# Design review: a minibinder for a Sphingomonas copper(I)-binding protein

Target sequence: MMKRLVPLALLLVAACSGRSGLDVVSVEDAWVRLPAIAGRPGAGYFTLTGGKAPTRLVAVESTSAARIELHESMGAGGMAGMSGMRPLTQVNVPPGAPVPFRPGGNHAMIFGIKPEVQPGGRMPLSFRFADGSRVEAEAQVIGAGDPAP

Starting binder sequence: DLEKVLKKEAKKVLPGSNNLDKIAKALVELIEGLGQEDEDKQYKAAKKIVKYAGVTDITKFLEKLAKRLDKAGIKEYLVDMMLAKILYAYQQ

This is the structural model for those sequences.
């Protein structure tokens, strides 16, 4: 009787001390602002929080969009929006530290958002990291003229 | 001079406007507020744009404005943030 429970207890111990649970980057507060004009890109925002090991975000993808590009902030020293915003091919995520994507800061541009994505709904986002791992999040969707969540 | 560029583009959106200087200045203030992450400045600037442009058809205004801001070389992300703030201010 006890021997049949030992494998389950070992699985639970592995899950509790699990390699993924303690070292896994997390994604919180994901939301998307729909474009004010149909056909233009939406904007994606979220906060990455590193696990115990450093990692890099290399892509964000969605089954409800054609393409997502990551861009750096305008920056406090950025010229009046004419330069200084650059594509990010990867985003460093240090252990334990939040890496925010917020309006005016680092952001995601979301191209080709499907028509079924509507204000008040949700949009799936898949975050792909350099080690090949993925984190899934459901982004809250707001209209272009809605207050930020 | 960004303000002069934006005044030229605003004239193409609103050729009969007597408020082009005020609109151009408010567009600059909106861009600055976005870069500063100053939401109050963003909102106040967006309200000025709506007021001085005399917006009656927000969709058509934003479509024309977007084309002109794109032509002025303003990054697409920044254009879309500006449009969203103007729309928010219009709805208030």
């Amino acid at each position: 009787m006890m021997k049949r429970l030992v494998p389950l207890a070992l699985l639970l111990v592995a899950a509790c001390s699990g390699r993924s649970g303690l070292d896994v980057v997390s994604v919180e507060d994901a939301w998307v602002r729909l474009p004010a004009i149909a056909g233009r890109p939406g904007a994606g925002y979220f906060t990455l929080t590193g696990g115990k090991a450093p990692t890099r975000l290399v892509a964000v993808e969605s089954t409800s969009a054609a393409r997502i590009e990551l861009h750096e902030s305008m920056g406090a020293g950025g010229m009046a929006g004419m330069s200084g915003m650059r594509p990010l091919t990867q985003v460093n995520v240090p252990p334990g530290a939040p890496v925010p994507f917020r309006p005016g800061g680092n952001h995601a541009m979301i191209f080709g958002i499907k028509p079924e994505v509507q204000p008040g709904g949700r949009m799936p986002l898949s975050f792909r990291f350099a080690d090949g791992s993925r984190v899934e999040a459901e982004a809250q969707v707001i209209g272009a003229g809605d207050p930020a969540p | 001079d960004l303000e002069k560029v934006l005044k030229k583009e605003a004239k193409k959106v609103l050729p009969g406007s007597n408020n082009l200087d005020k609109i151009a200045k408010a567009l600059v203030e909106l861009i600055e507020g976005l870069g500063q992450e100053d939401e109050d400045k963003q909102y106040k600037a967006a309200k000025k744009i709506v007021k001085y442009a005399g917006v009656t058809d927000i969709t058509k205004f934003l479509e024309k404005l977007a084309k002109r801001l794109d032509k002025a070389g303003i990054k697409e992300y920044l254009v879309d943030m500006m449009l969203a703030k103007i729309l928010y201010a219009y709805q208030q």

The target, a copper(I)-binding protein from Sphingomonas, presents a patch of strands bordered by loops. The 92-residue binder meets it mainly through helices 4 and 5. Binder Tyr77 sits among the target's strand residues Tyr45, Met85, His107 and Met109. Binder Asp70 and Asp80 pair with target Arg40, and the far end of helix 5 rests on target Ala144 and Gly145.

All structures and outcomes here are computed predictions about the interface, not measurements. Each round mutates the template, meaning the best design so far.

## 1. Tyr77→Met

As a result of Tyr77→Met, predicted affinity is lost. Methionine still lies against target Met85, His107 and Met109 and adds His71, but it cannot reproduce tyrosine's hydrogen bond to target Tyr45. Hydrophobic contact alone seems a poor substitute for the phenol ring, and Tyr77 stays.

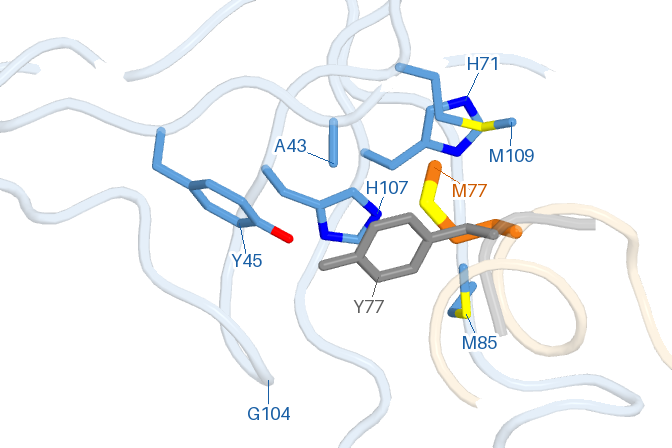
Tyr77→Met near target Tyr45, Met85, His107 and Met109, with the old side chain gray, the new one orange and target residues blue. Each close-up shows one of several predicted models, with close polar atoms joined by dashes; some don't hold up in repeat predictions, and the text doesn't count them.

## 2. Asp70→Gln

For the Asp70→Gln variant, modelled binding strength shrinks sharply. Asp70 ties helix 4 to target Arg40 through a salt bridge, and with neutral glutamine the binder cannot be placed reliably. The charge pair probably helps anchor the helix.

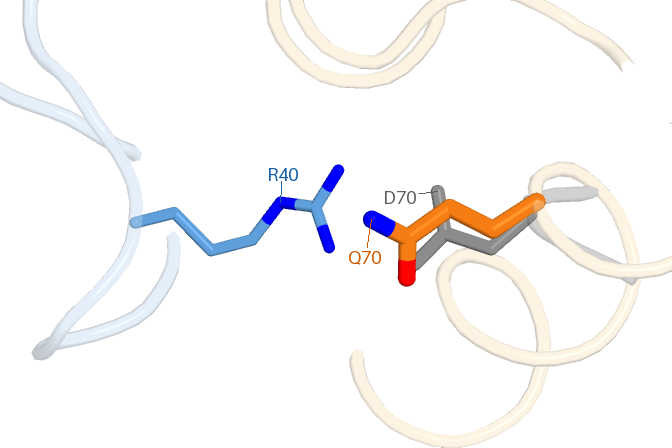
Asp70→Gln beside target Arg40, with the variant laid onto the template's pose.

## 3. Ala66→Arg

For predicted binding, Ala66→Arg is highly detrimental. Ala66, on helix 4, only grazes target Ile37 and Arg40, and the variant has no dependable docked structure. A long cation here may crowd the target loop and repel its arginine.

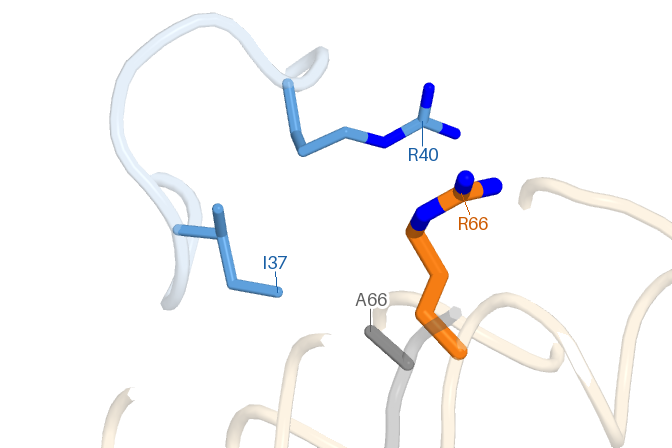
Ala66→Arg beside target Ile37 and Arg40.

## 4. Ala66→Val/Leu87→Pro

With Ala66→Val/Leu87→Pro, computed binding is much weaker than the template's. Leu87 normally covers target Ala144 and Gly145, but this variant yields no trustworthy complex. Proline could distort helix 5, and valine could crowd position 66; their effects cannot be separated.

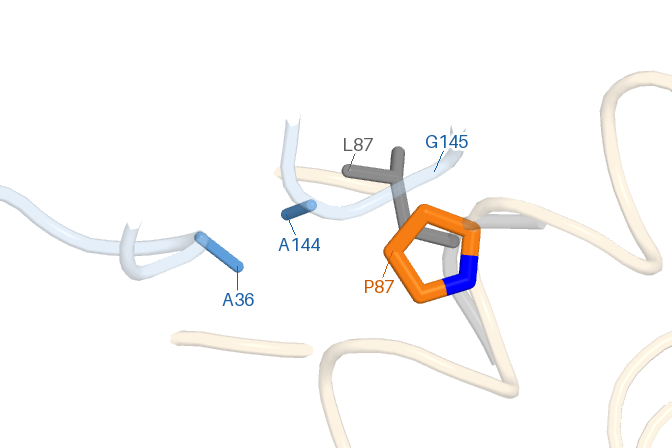
Leu87→Pro near target Ala36, Ala144 and Gly145.

## 5. Met81→Ile

Met81→Ile brings a large loss of predicted affinity. Methionine extends from helix 5 to target Pro103, whereas isoleucine merely brushes target Tyr45. Binder Tyr77 also shifts its hydrogen bond from target Tyr45 to His107. A short, branched side chain apparently lacks the reach needed here.

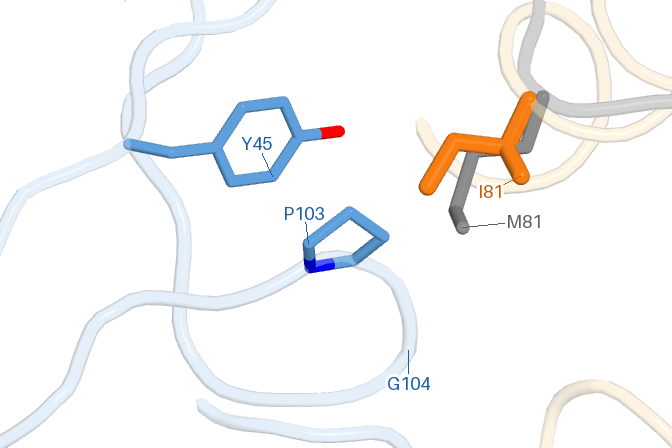
Met81→Ile with target Tyr45, Pro103 and Gly104.

## 6. Ala84→Glu

For the Ala84→Glu variant, expected binding strength falls steeply. Alanine's methyl group fits against target Ala144, and with glutamate the binder's position becomes uncertain. Helix 5 probably passes too close to the target to admit a large, charged group. The starting design remains the template.

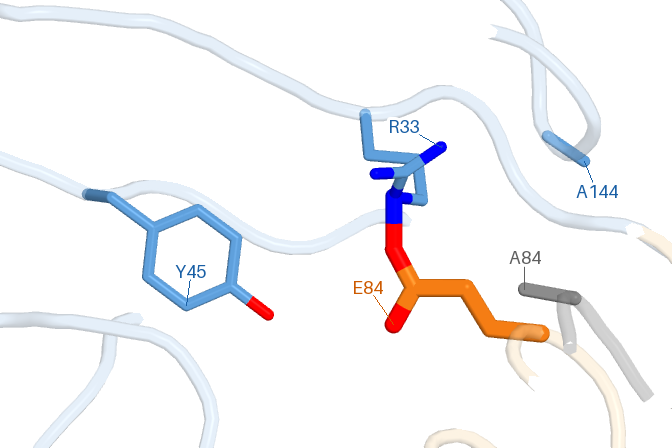
Ala84→Glu near target Arg33, Tyr45 and Ala144.

## 7. Tyr88→Phe

For modelled binding, Tyr88→Phe is strongly beneficial. Both rings rest on target Gly145, but with the hydroxyl gone, binder Gln91 gains a hydrogen bond to that glycine's backbone. The end of helix 5 may seat better, though this hardly explains so large a gain. Phe88 enters the template.

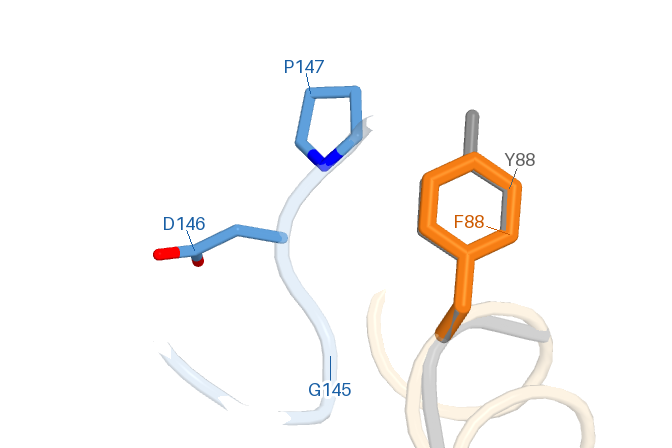
Tyr88→Phe beside target Gly145, Asp146 and Pro147.

## 8. Thr59→Asp/Tyr77→Gln

The mutations Thr59→Asp/Tyr77→Gln leave predicted binding far weaker than the template's. Position 59, on helix 4, has no stable target contact in either form. Gln77 keeps the packing on target Met85, His107 and Met109 and hydrogen-bonds to His71, while binder Gln91 loses its bond. Round 1 makes the missing ring a plausible cause, but Asp59 may contribute.

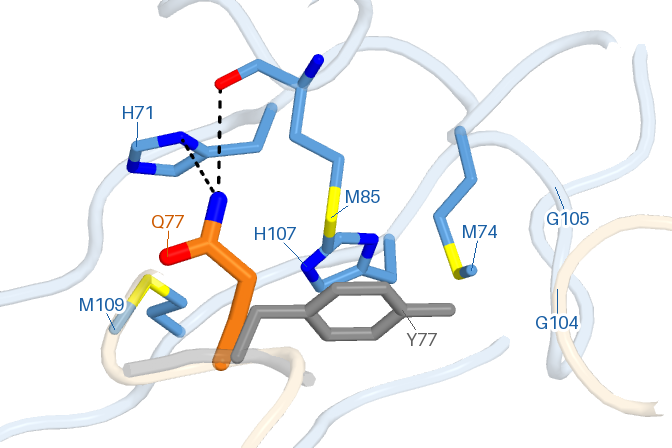
Tyr77→Gln among target His71, Met85, His107 and Met109.

## 9. Leu78→Ile

As a result of Leu78→Ile, computed affinity drops. In the template this helix 5 leucine touches target Gly81, and isoleucine adds target Met74, Met82 and Met85. The wider contact does not explain the loss; branching next to the backbone may suit the helix less well. Leu78 is retained.

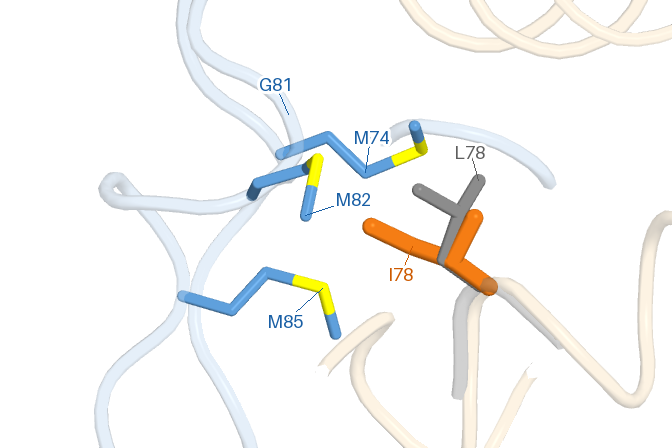
Leu78→Ile with target Met74, Gly81, Met82 and Met85.

## 10. Lys75→Ser

For the Lys75→Ser variant, predicted binding strength grows. Lysine, in the loop before helix 5, only skims target Ser83 and Met85, while Ser75 hydrogen-bonds to the backbone of target Gly81. A small polar residue plausibly lets the two loops meet more closely. Ser75 is carried forward.

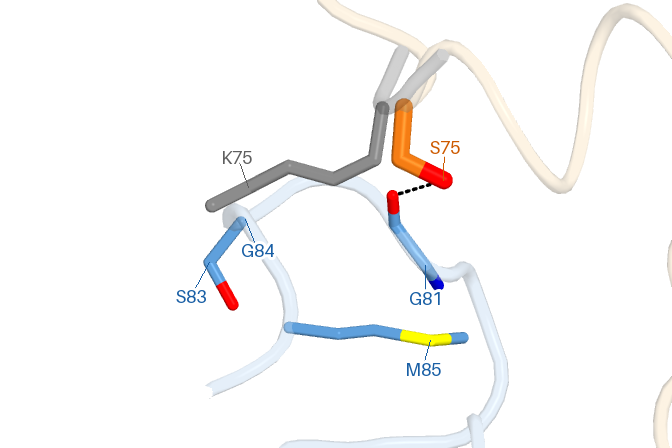
Lys75→Ser near target Gly81, Ser83 and Met85.

## 11. Glu37→Asp

For expected binding, Glu37→Asp is neutral. The binder's loop glutamate forms a salt bridge with target Arg102 and contacts Gly104; the shorter aspartate just grazes target Pro103. Those contacts seem to add little, perhaps because water competes for them. The template keeps Glu37.

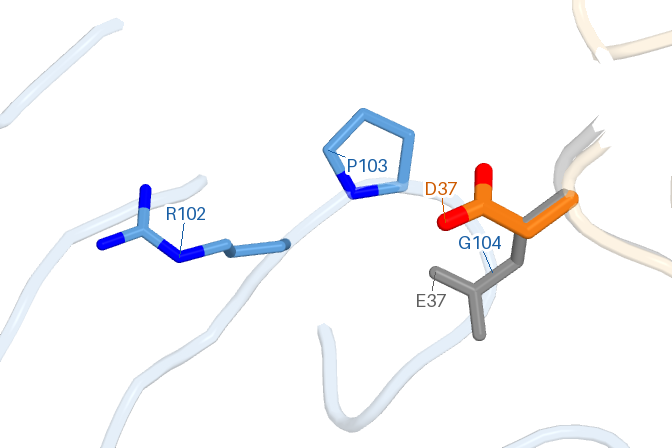
Glu37→Asp beside target Arg102, Pro103 and Gly104.

## 12. Asp80→Asn/Met81→Arg

With Asp80→Asn/Met81→Arg, modelled binding improves on the template. On helix 5, Asn80 exchanges the salt bridge with target Arg40 for hydrogen bonds to that arginine and the backbone of target Pro41. Arg81, long and flexible like methionine, still reaches target Pro103. Binder Tyr77 gains a bond to the target's Gly104 backbone but leaves Met109. Neither mutation can be credited alone, and both are kept.

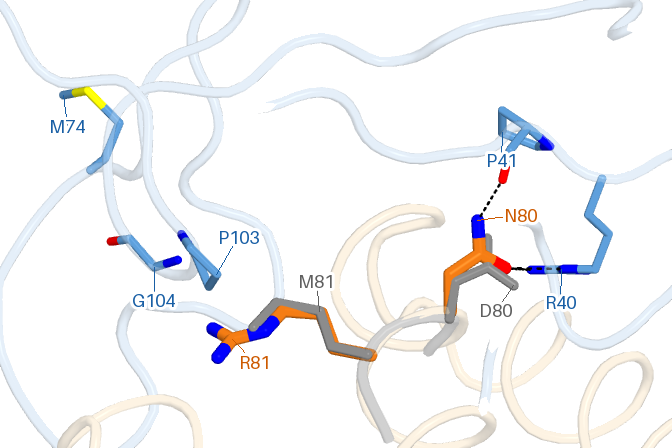
Asp80→Asn/Met81→Arg with target Arg40, Pro41, Met74 and Pro103.

## 13. Gly35→Tyr/Leu87→His

Gly35→Tyr/Leu87→His costs predicted affinity. Gly35, on helix 2, shares a main-chain hydrogen bond with target Gly77. Tyrosine instead spreads over target Met74, Gly75, Gly78 and Met79 and bonds to the Met82 backbone. His87 gives up most of leucine's contact with target Ala144 and Gly145, and binder Gln91 loses its bond. Either mutation could be responsible, and neither is adopted.

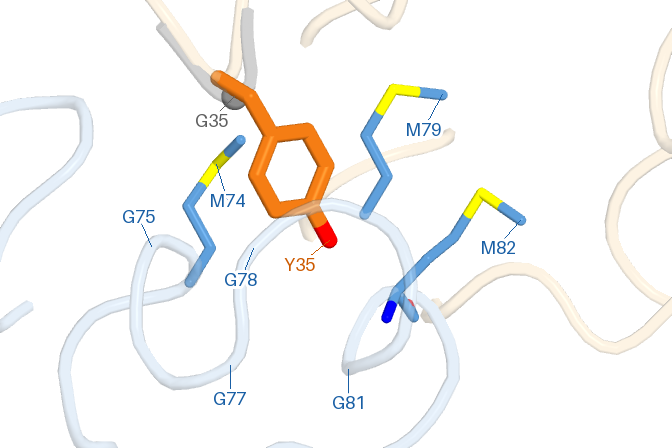
Gly35→Tyr near target Met74, Gly77, Met79 and Met82.

## 14. Glu63→Ala/Ala66→Arg

For the Glu63→Ala/Ala66→Arg variant, computed binding strength shrinks greatly. In the template, Glu63 leans on target Ile37 and Ala66 lies just within reach of target Arg40; the variant finds no convincing placement. Arg66 did similar harm alone in round 3, and trimming its helix 4 neighbor offers no rescue.

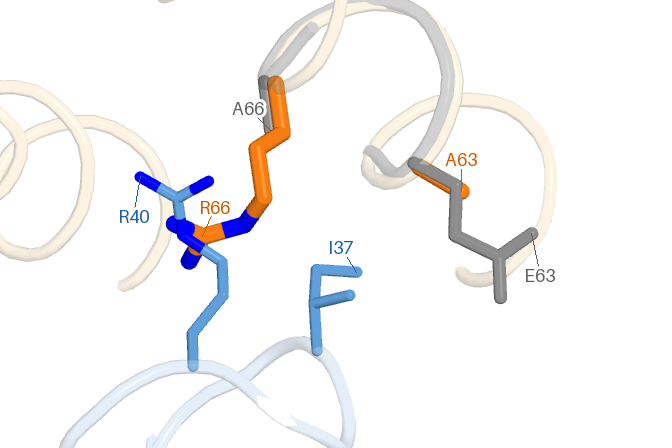
Glu63→Ala/Ala66→Arg beside target Ile37 and Arg40, with the variant laid onto the template's pose.

## 15. Phe88→Tyr

For predicted binding, Phe88→Tyr is neutral. Tyrosine keeps the contact with target Gly145 and loses the one with Pro147. Since this reverses round 7 without undoing its gain, the hydroxyl's effect appears to depend on the rest of the binder. Phe88 stays.

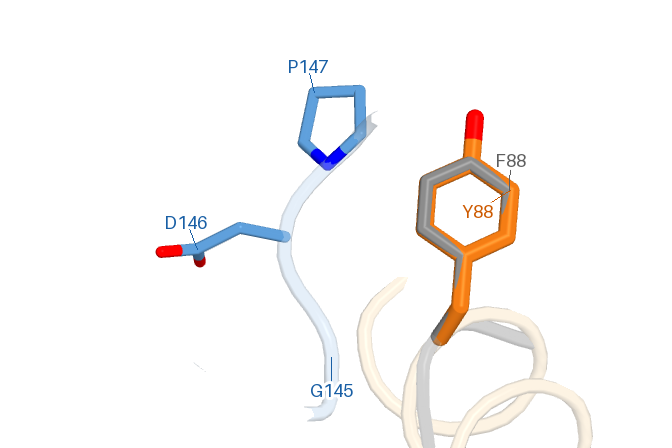
Phe88→Tyr beside target Gly145, Asp146 and Pro147.

## 16. Glu63→Leu

The mutation Glu63→Leu leaves modelled binding about level with the template. Both side chains lie against target Ile37, suggesting that the carbon chain matters more here than the charge. Binder Tyr77 and Leu78 pick up target Met109 and Gly81, respectively, to no clear benefit. Glu63 remains.

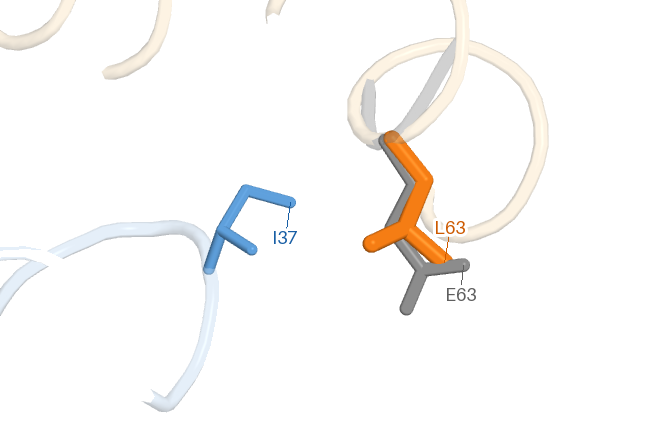
Glu63→Leu beside target Ile37.

## 17. Glu37→Gln/Ala84→Lys

As a result of Glu37→Gln/Ala84→Lys, much predicted affinity is lost. In the template, Glu37 scarcely meets target Pro103 and Gly104, while Ala84 sits on target Ala144. The variant cannot be positioned with confidence. Rounds 6 and 11 point toward bulk at position 84, although lysine is not tested alone.

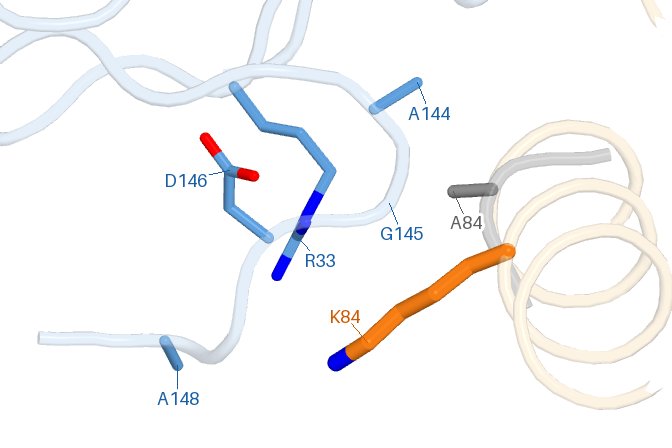
Ala84→Lys near target Arg33, Ala144, Gly145 and Asp146.

## 18. Leu78→Phe

For the Leu78→Phe variant, expected binding strength persists. The ring turns leucine's now glancing contact with target Gly81 and Met82 into firmer packing. As in round 9, more contact here brings no advantage, and the template is unchanged.

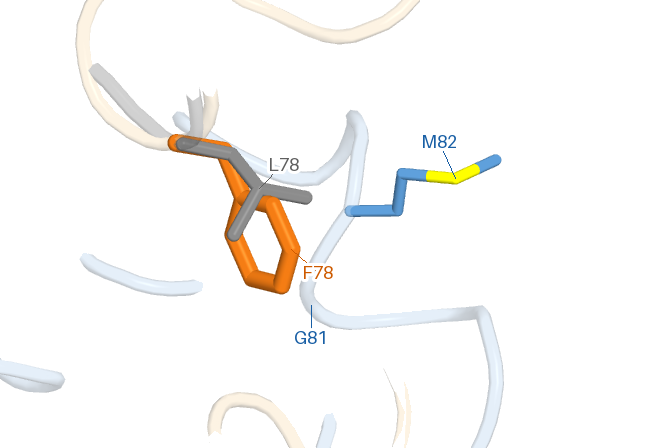
Leu78→Phe beside target Gly81 and Met82.

## The resulting design

The best design comes from round 12 and carries Lys75→Ser/Asp80→Asn/Met81→Arg/Tyr88→Phe. It is predicted to bind far better than the starting binder, with a confidently modelled interface.

Final binder sequence: DLEKVLKKEAKKVLPGSNNLDKIAKALVELIEGLGQEDEDKQYKAAKKIVKYAGVTDITKFLEKLAKRLDKAGISEYLVNRMLAKILFAYQQ

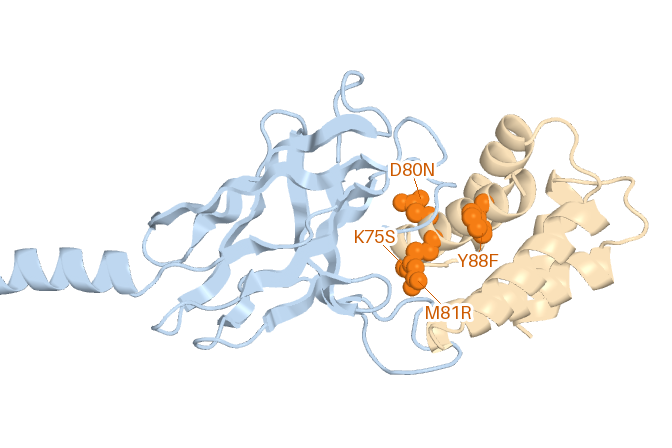
The final complex, with the target pale blue, the binder pale orange and side chains that differ from the start as orange spheres.

## What this target wants

The predictions favor a helix that sets Tyr77 against the target's strands, where it finally bonds to target Tyr45 and the Gly104 backbone and rests on Met85 and His107. They also favor an acid at binder position 70 facing target Arg40. Binder Asn80 and Arg81 work as a pair, the first hydrogen-bonding to target Arg40 and Pro41 and the second long enough to reach Pro103.

Along the target's loops, the models prefer a close fit and hydrogen bonds to backbone, supplied by binder Gly35, Ser75 and Gln91. The target stretch from Ala144 to Pro147 suits a small Ala84, a hydrophobic Leu87 and an aromatic residue at 88, where phenylalanine matches or beats tyrosine. Binder positions 37 and 63 show some latitude.

The predictions argue against large charged residues at binder positions 66 and 84, neutralizing Asp70, removing the ring at 77, and isoleucine at 78 or 81. Proline or histidine at 87 is suspect, though each appears only alongside another mutation. Extra packing on the target's methionine-rich loop is not in itself a reason to expect tighter binding.